Side chain choices in a nanobody against a YbaB/EbfC family protein

How does a binder cover a surface where leucines and isoleucines lie beside glutamine and arginines? Burying nonpolar side chains is generally favorable, but polar and charged groups need partners to replace the water they lose. This mostly helical site belongs to a YbaB/EbfC family DNA-binding protein from Actinomycetes, and the binder is a nanobody.

Target sequence: MAARTRAVADRLNQVKATARDANDLAEVTVDSTGVLIDLKLSERIQRVPPDAVARAILNAAQQARVEAAKKSRDVVTEVMGPDSVAARTIAEQIEQRLQRSADEERREGIIR

Starting nanobody: EVQLVESGGGVVQPGRSLRLSCAASGTLILFFPMHWVRQAPGKGLEWIGNILEGGITNYNPSLKSLVTISRDDSTNTLYLQMNSLRAEDTAIYYCAREDEPRGSPDVDGFDYWGKGTLVTVSS

The two are predicted to dock like this:
Amino acid sequence: MAARTRAVADRLNQVKATARDANDLAEVTVDSTGVLIDLKLSERIQRVPPDAVARAILNAAQQARVEAAKKSRDVVTEVMGPDSVAARTIAEQIEQRLQRSADEERREGIIR
Amino acid sequence: EVQLVESGGGVVQPGRSLRLSCAASGTLILFFPMHWVRQAPGKGLEWIGNILEGGITNYNPSLKSLVTISRDDSTNTLYLQMNSLRAEDTAIYYCAREDEPRGSPDVDGFDYWGKGTLVTVSS
Repeated sequence: MAARTRAVADRLNQVKATARDANDLAEVTVDSTGVLIDLKLSERIQRVPPDAVARAILNAAQQARVEAAKKSRDVVTEVMGPDSVAARTIAEQIEQRLQRSADEERREGIIR
Repeated sequence: EVQLVESGGGVVQPGRSLRLSCAASGTLILFFPMHWVRQAPGKGLEWIGNILEGGITNYNPSLKSLVTISRDDSTNTLYLQMNSLRAEDTAIYYCAREDEPRGSPDVDGFDYWGKGTLVTVSS
């Protein structure tokens, strides 16, 4: 178990995901945990309102987090084995952590 | 099942240092803000500090010079180092996982808690 935990941690340190918004205004890169590590903006942002740029960044970040969650889940499953109950539980936690929707956050607030 | 288990508590003399551990299972703590909280006898919960997914730490300003939080991702273990212990540091110390990515000291956002470990600072 300790050796597999170290292997998971080492592999996850290498995971990165990059995504762009639908209008190609922003490109966001996140690490395996969804933390933003790079942001690139098109020169076209000079022709749009700041609110549109903000939405583009948030959209790209959400898409990057979805991809990071997929990659991180795959690492956990591969290293720990697809039949492991622990691996499935951890993979579900990663997906929910990184892929949570605005509607789901509203429902969870009410349920709490 | 997510479990958090604190250890390292006990009786220590004033002025000494102590390191507490929080071993996690059923979750990878690198994906969540992790917190230390304490409760002195007859008192409410007092937030000590956290470590965020990216490794950034934040501390209660009243305790900042006395505590250090760290994390070992390869062993999935959270640590609290406490220095220059005083009688008022006598408390049950808990580790907790935050469900939201805010890194907030608001304990209402913590979804899993350890059972706690008792630290008694006494002559």

All structures and binding outcomes here are computed predictions, and none is measured. Residues are numbered sequentially along each chain, without an antibody numbering scheme. Each candidate makes one substitution in the working design, the best so far, and is compared with it.

What happens with P to L at position 101, in the binder's CDR3 loop?

Prediction: Computed binding goes down sharply. P101 rests against target R97, whereas the leucine variant cannot be placed reliably. Proline restricts the backbone, so it may hold the loop in a shape that suits this arginine.

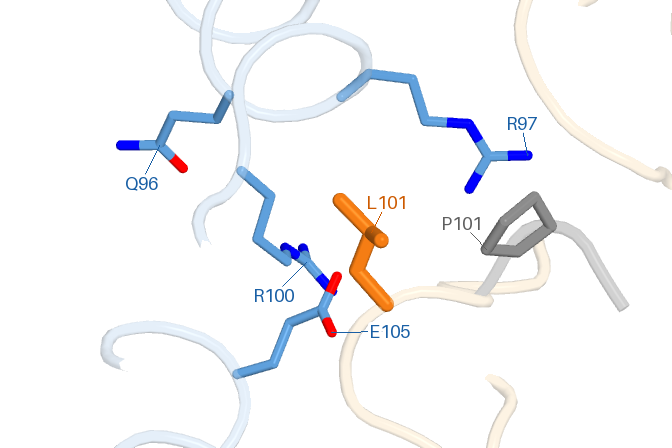
P to L at position 101, overlaid on the earlier pose, with the old side chain gray, the new one orange and target Q96, R97, R100 and E105 blue. In every panel, a dashed line is a polar contact in that particular model; the discussion ignores those that don't recur across predictions.

CDR1 also has a proline. What does P to W at position 33 do?

Prediction: The calculation disfavors it. P33 only grazes target R97, and with tryptophan the binding arrangement is uncertain. The large ring may be hard to accommodate, so proline stays.

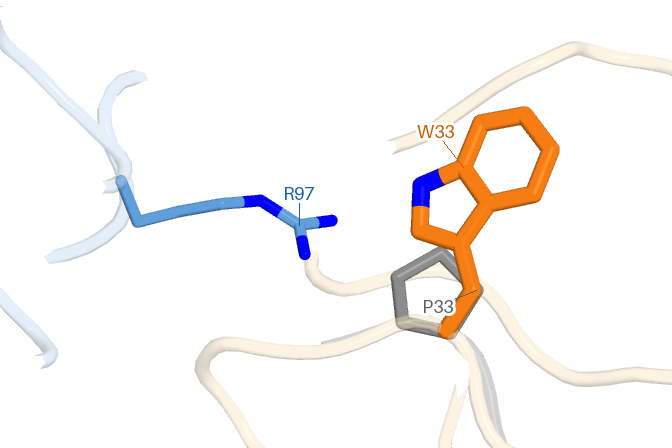
P to W at position 33, with target R97.

How does T to F at position 27, in CDR1, fare?

Prediction: Predicted binding is greatly reduced. T27 hydrogen bonds to target Q93, and phenylalanine has no hydroxyl to offer that amide. Losing the bond is a plausible cause, although the variant yields no dependable structure to check.

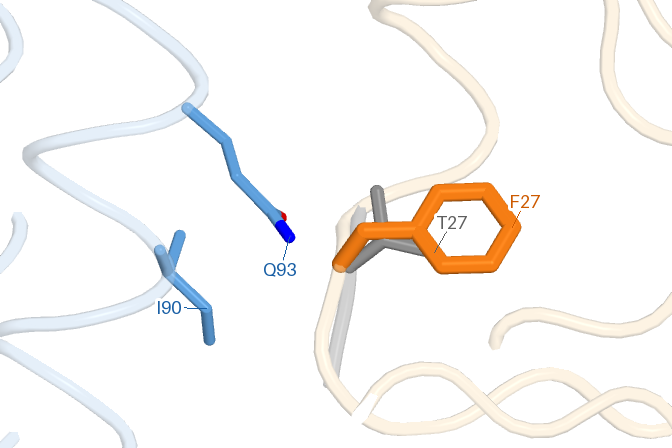
T to F at position 27, with target I90 and Q93.

What should we expect from E to G at position 100, in CDR3?

Prediction: Computed binding goes up by a large margin, and this becomes the working design. Binder E100 forms a salt bridge with target R100. Glycine gives that up, but its backbone hydrogen bonds to target R97, and neighboring binder D99 gains a salt bridge to the same arginine. Glycine's flexibility probably lets the loop settle there, so an ion pair can be worth trading for a better fit.

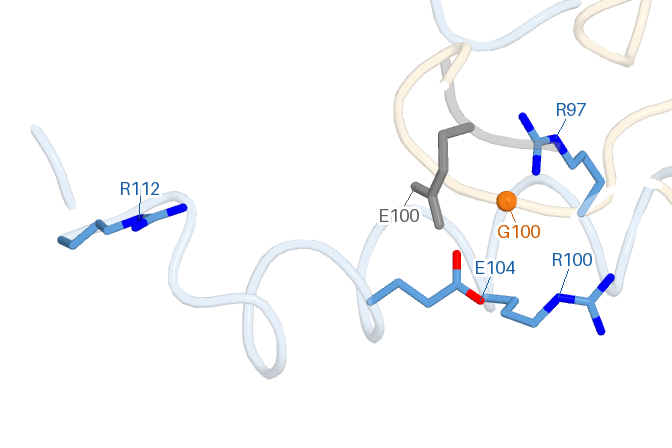
E to G at position 100, with target R97, R100, E104 and R112.

In CDR2, what follows from E to T at position 53?

Prediction: Predicted binding is reduced. E53 forms a salt bridge with target R97, while the short, neutral threonine only brushes target T33, V35 and R97. The binder also loses the D99 salt bridge and G100 hydrogen bond to that arginine, suggesting that these contacts support one another.

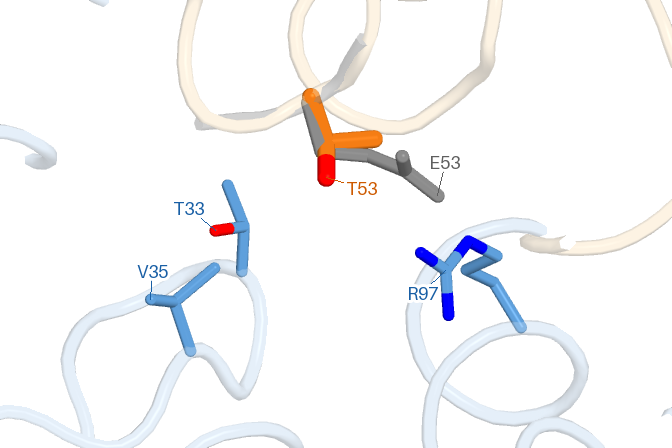
E to T at position 53, with target T33, V35 and R97.

What about G to L at position 26, in CDR1?

Prediction: This candidate is strongly disfavored by the calculation. The G26 backbone hydrogen bonds to target Q93, and with leucine no trustworthy complex emerges. The contact may depend on a backbone shape or close approach that a side chain hinders.

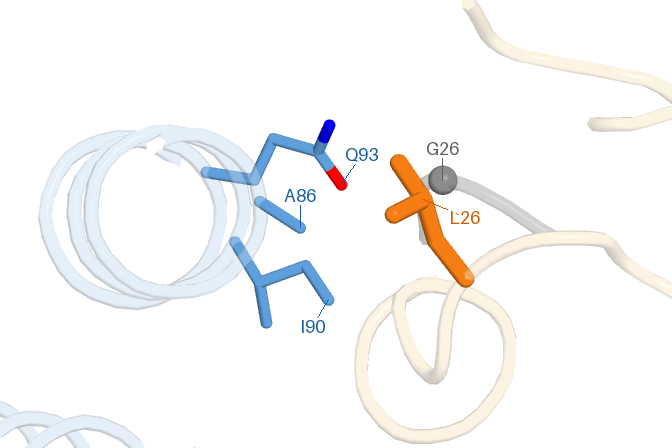
G to L at position 26, overlaid on the earlier pose, with target A86, I90 and Q93.

How does the interface respond to F to G at position 32, in CDR1?

Prediction: Computed binding falls steeply. F32 lies against target R97, and an aromatic ring suits arginine's flat, charged end. Glycine removes that surface and may loosen the loop, though the variant's placement is too uncertain to separate these effects.

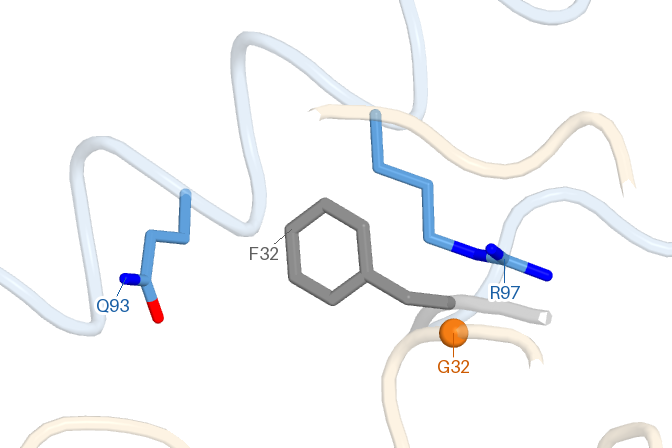
F to G at position 32, with target Q93 and R97.

Nearby in CDR1, what comes of L to M at position 30?

Prediction: Predicted binding is improved, and M30 joins G100 in the working design. Leucine contacts target T33, while methionine keeps that contact and also reaches target L12. Its longer, unbranched chain seems better able to extend across this nonpolar patch.

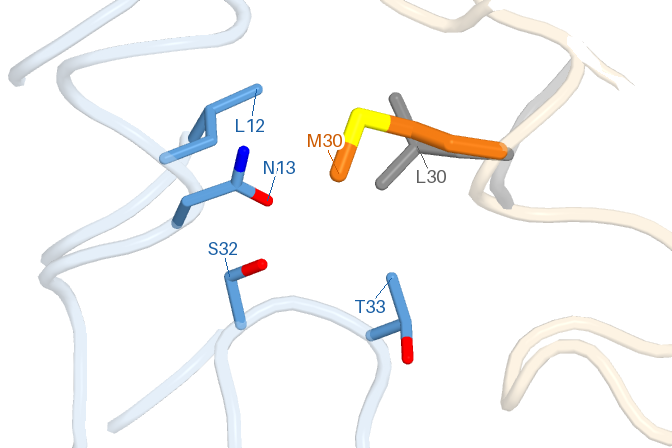
L to M at position 30, with target L12, N13, S32 and T33.

Back in CDR3, what does G to Y at position 100 bring?

Prediction: Computed binding goes down, so glycine stays. Tyrosine leans on target R100, but the backbone hydrogen bond to target R97 disappears, along with binder D99's salt bridge to it. Glutamate and tyrosine both engage target R100 and both trail glycine, which suggests that this position serves best by letting the loop engage target R97.

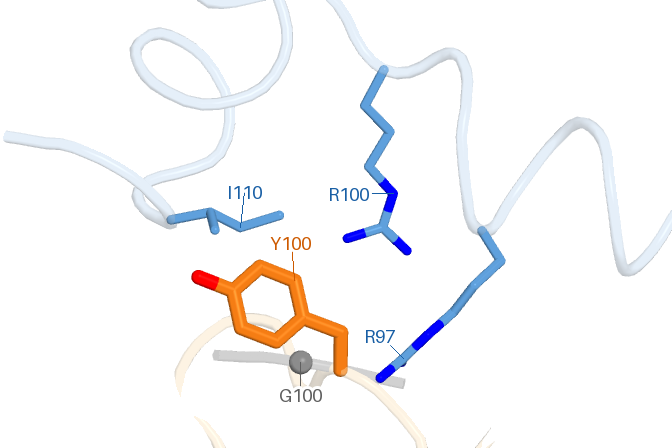
G to Y at position 100, with target R97, R100 and I110.

What is the effect of E to D at position 98, in CDR3?

Prediction: The calculation favors it, and D98 is carried forward. Either acid makes only glancing contact with target R97, so direct contacts do not explain the result. Binder D99, however, gains a backbone hydrogen bond to that arginine. Shortening the side chain by one carbon may adjust the loop while preserving its charge.

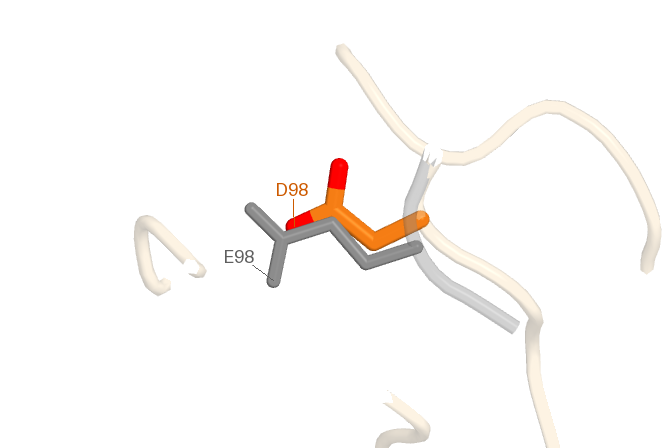
E to D at position 98, with no target residue near enough to draw.

And D to I at position 98?

Prediction: Predicted binding is much reduced. Aspartate's marginal contact with target R97 gives way to no consistent contact at all. Binder F32 picks up target Q93, but binder F31 loses target L98, and D99 loses its salt bridges to target R97 and R100. A branched, nonpolar residue here apparently disturbs how both loops sit.

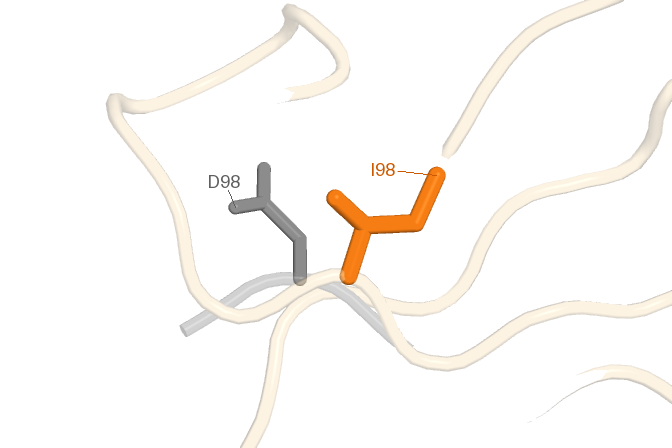
D to I at position 98, with no target residue within drawing range.

One residue along CDR3, how does D to L at position 99 compare?

Prediction: It is disfavored by the calculation. D99 makes backbone hydrogen bonds and salt bridges with target R97 and R100. Leucine keeps only the backbone bond to target R97, consistent with this pair of arginines preferring a negatively charged partner.

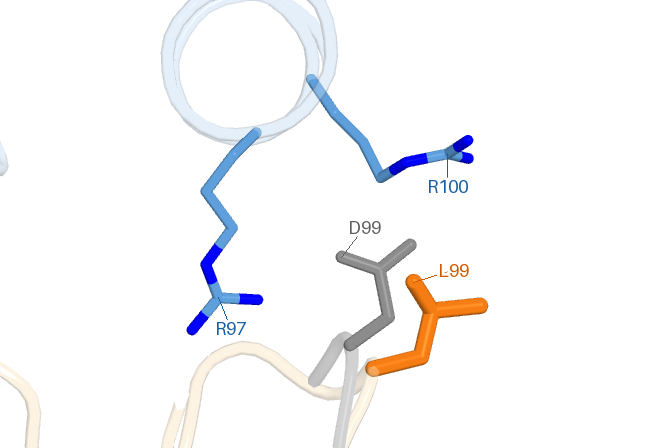
D to L at position 99, with target R97 and R100.

Where does G to S at position 26 leave CDR1?

Prediction: Computed binding drops a long way. Glycine's backbone bond to target Q93 cannot be confirmed with serine, because the complex is poorly defined. Since small, polar serine shares leucine's fate, the likely requirement is glycine's backbone freedom or its lack of any side chain.

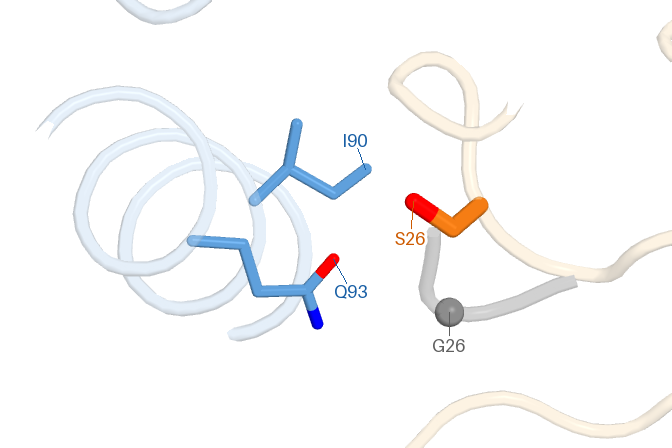
G to S at position 26, overlaid on the earlier pose, with target I90 and Q93.

With D98 now present, what does M to L at position 30 do?

Prediction: Predicted binding is reduced, and methionine stays. Leucine touches target T33 but not L12, and adjacent binder F31 loses contact with target S32 and L98. This agrees with the earlier comparison and suggests that methionine also helps seat its CDR1 neighbor.

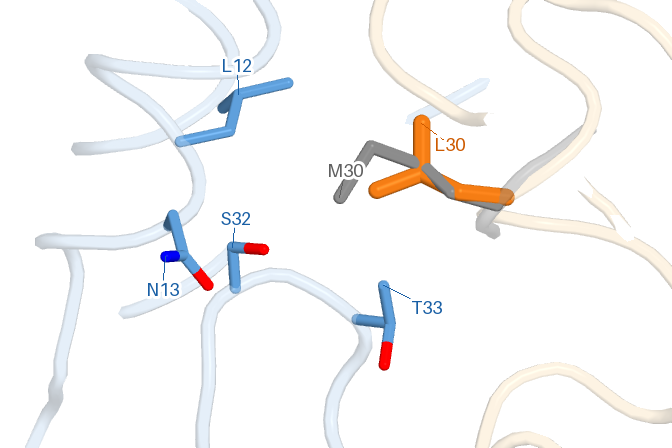
M to L at position 30, with target L12, N13, S32 and T33.

How does CDR2 take to E to R at position 53?

Prediction: Computed binding goes down. Arginine keeps the packing against target T33 and adds a hydrogen bond to its backbone, but it puts a positive charge beside target R97 in place of a salt bridge. Together with the threonine result, this points to negative charge as the useful feature of E53.

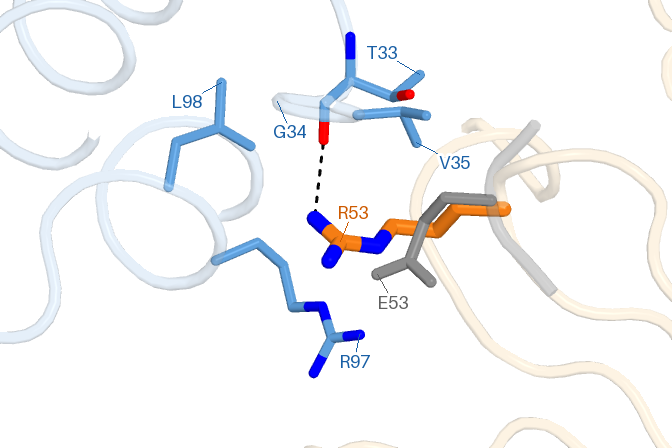
E to R at position 53, with target T33, G34, V35, R97 and L98.

The binder has its own R97, in CDR3. What results from R to N at position 97?

Prediction: The calculation disfavors the substitution. Binder R97 hydrogen bonds to target Q93, whereas asparagine finds no lasting partner on the target. It can form hydrogen bonds too, but is probably too short to span this gap.

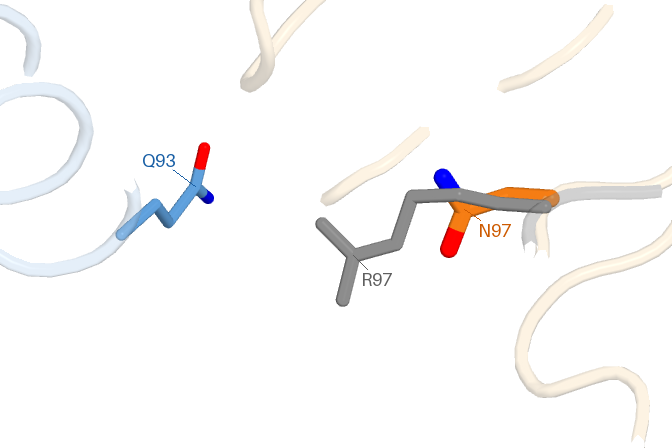
R to N at binder position 97, with target Q93.

The best design overall combines L to M at position 30, E to D at position 98 and E to G at position 100. Its predicted binding is greatly improved over the start, and its interface is modelled with confidence.

Final nanobody: EVQLVESGGGVVQPGRSLRLSCAASGTLIMFFPMHWVRQAPGKGLEWIGNILEGGITNYNPSLKSLVTISRDDSTNTLYLQMNSLRAEDTAIYYCARDDGPRGSPDVDGFDYWGKGTLVTVSS

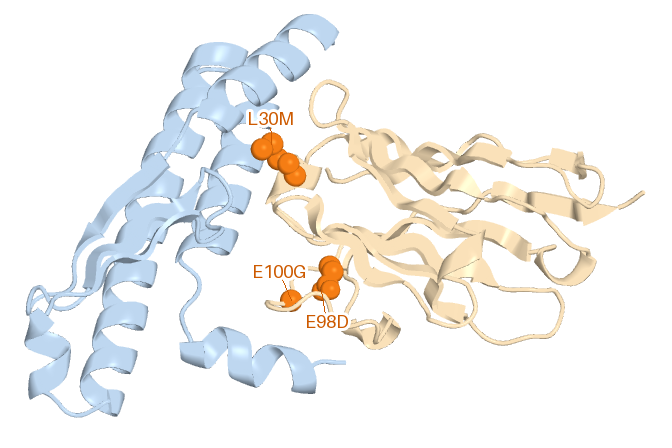
The whole final complex, with the target pale blue, the binder pale orange and the side chains that differ from the start as orange spheres.

What, then, does this target want from a binder? The predictions favor surrounding target R97 with acids at binder positions 53 and 99, an aromatic ring at 32, and backbone hydrogen bonds from 31, 99 and 100. Binder D99 also pairs with target R100. Aspartate at 98, glycine at 100 and proline at 101 appear to support this arrangement through the shape of CDR3.

On the nonpolar surface, the favored design sets binder L28 against target I90, the long, flexible M30 against target L12 and T33, and F31 across a patch that includes target L12, I94 and L98. Target Q93 takes hydrogen bonds from binder G26, T27 and R97, while framework S74 meets target R6. The roles of L28, F31 and S74 rest on modelled contacts alone, since no candidate changes them.

The predictions argue against removing or reversing the negative charges near the target's arginines, stripping the ring from binder position 32, and replacing the partners of target Q93. They also disfavor tryptophan at 33, isoleucine at 98, leucine at 101, and the side chains tried in place of glycine at 26 and 100. A new contact is best judged together with what the neighboring residues gain or lose.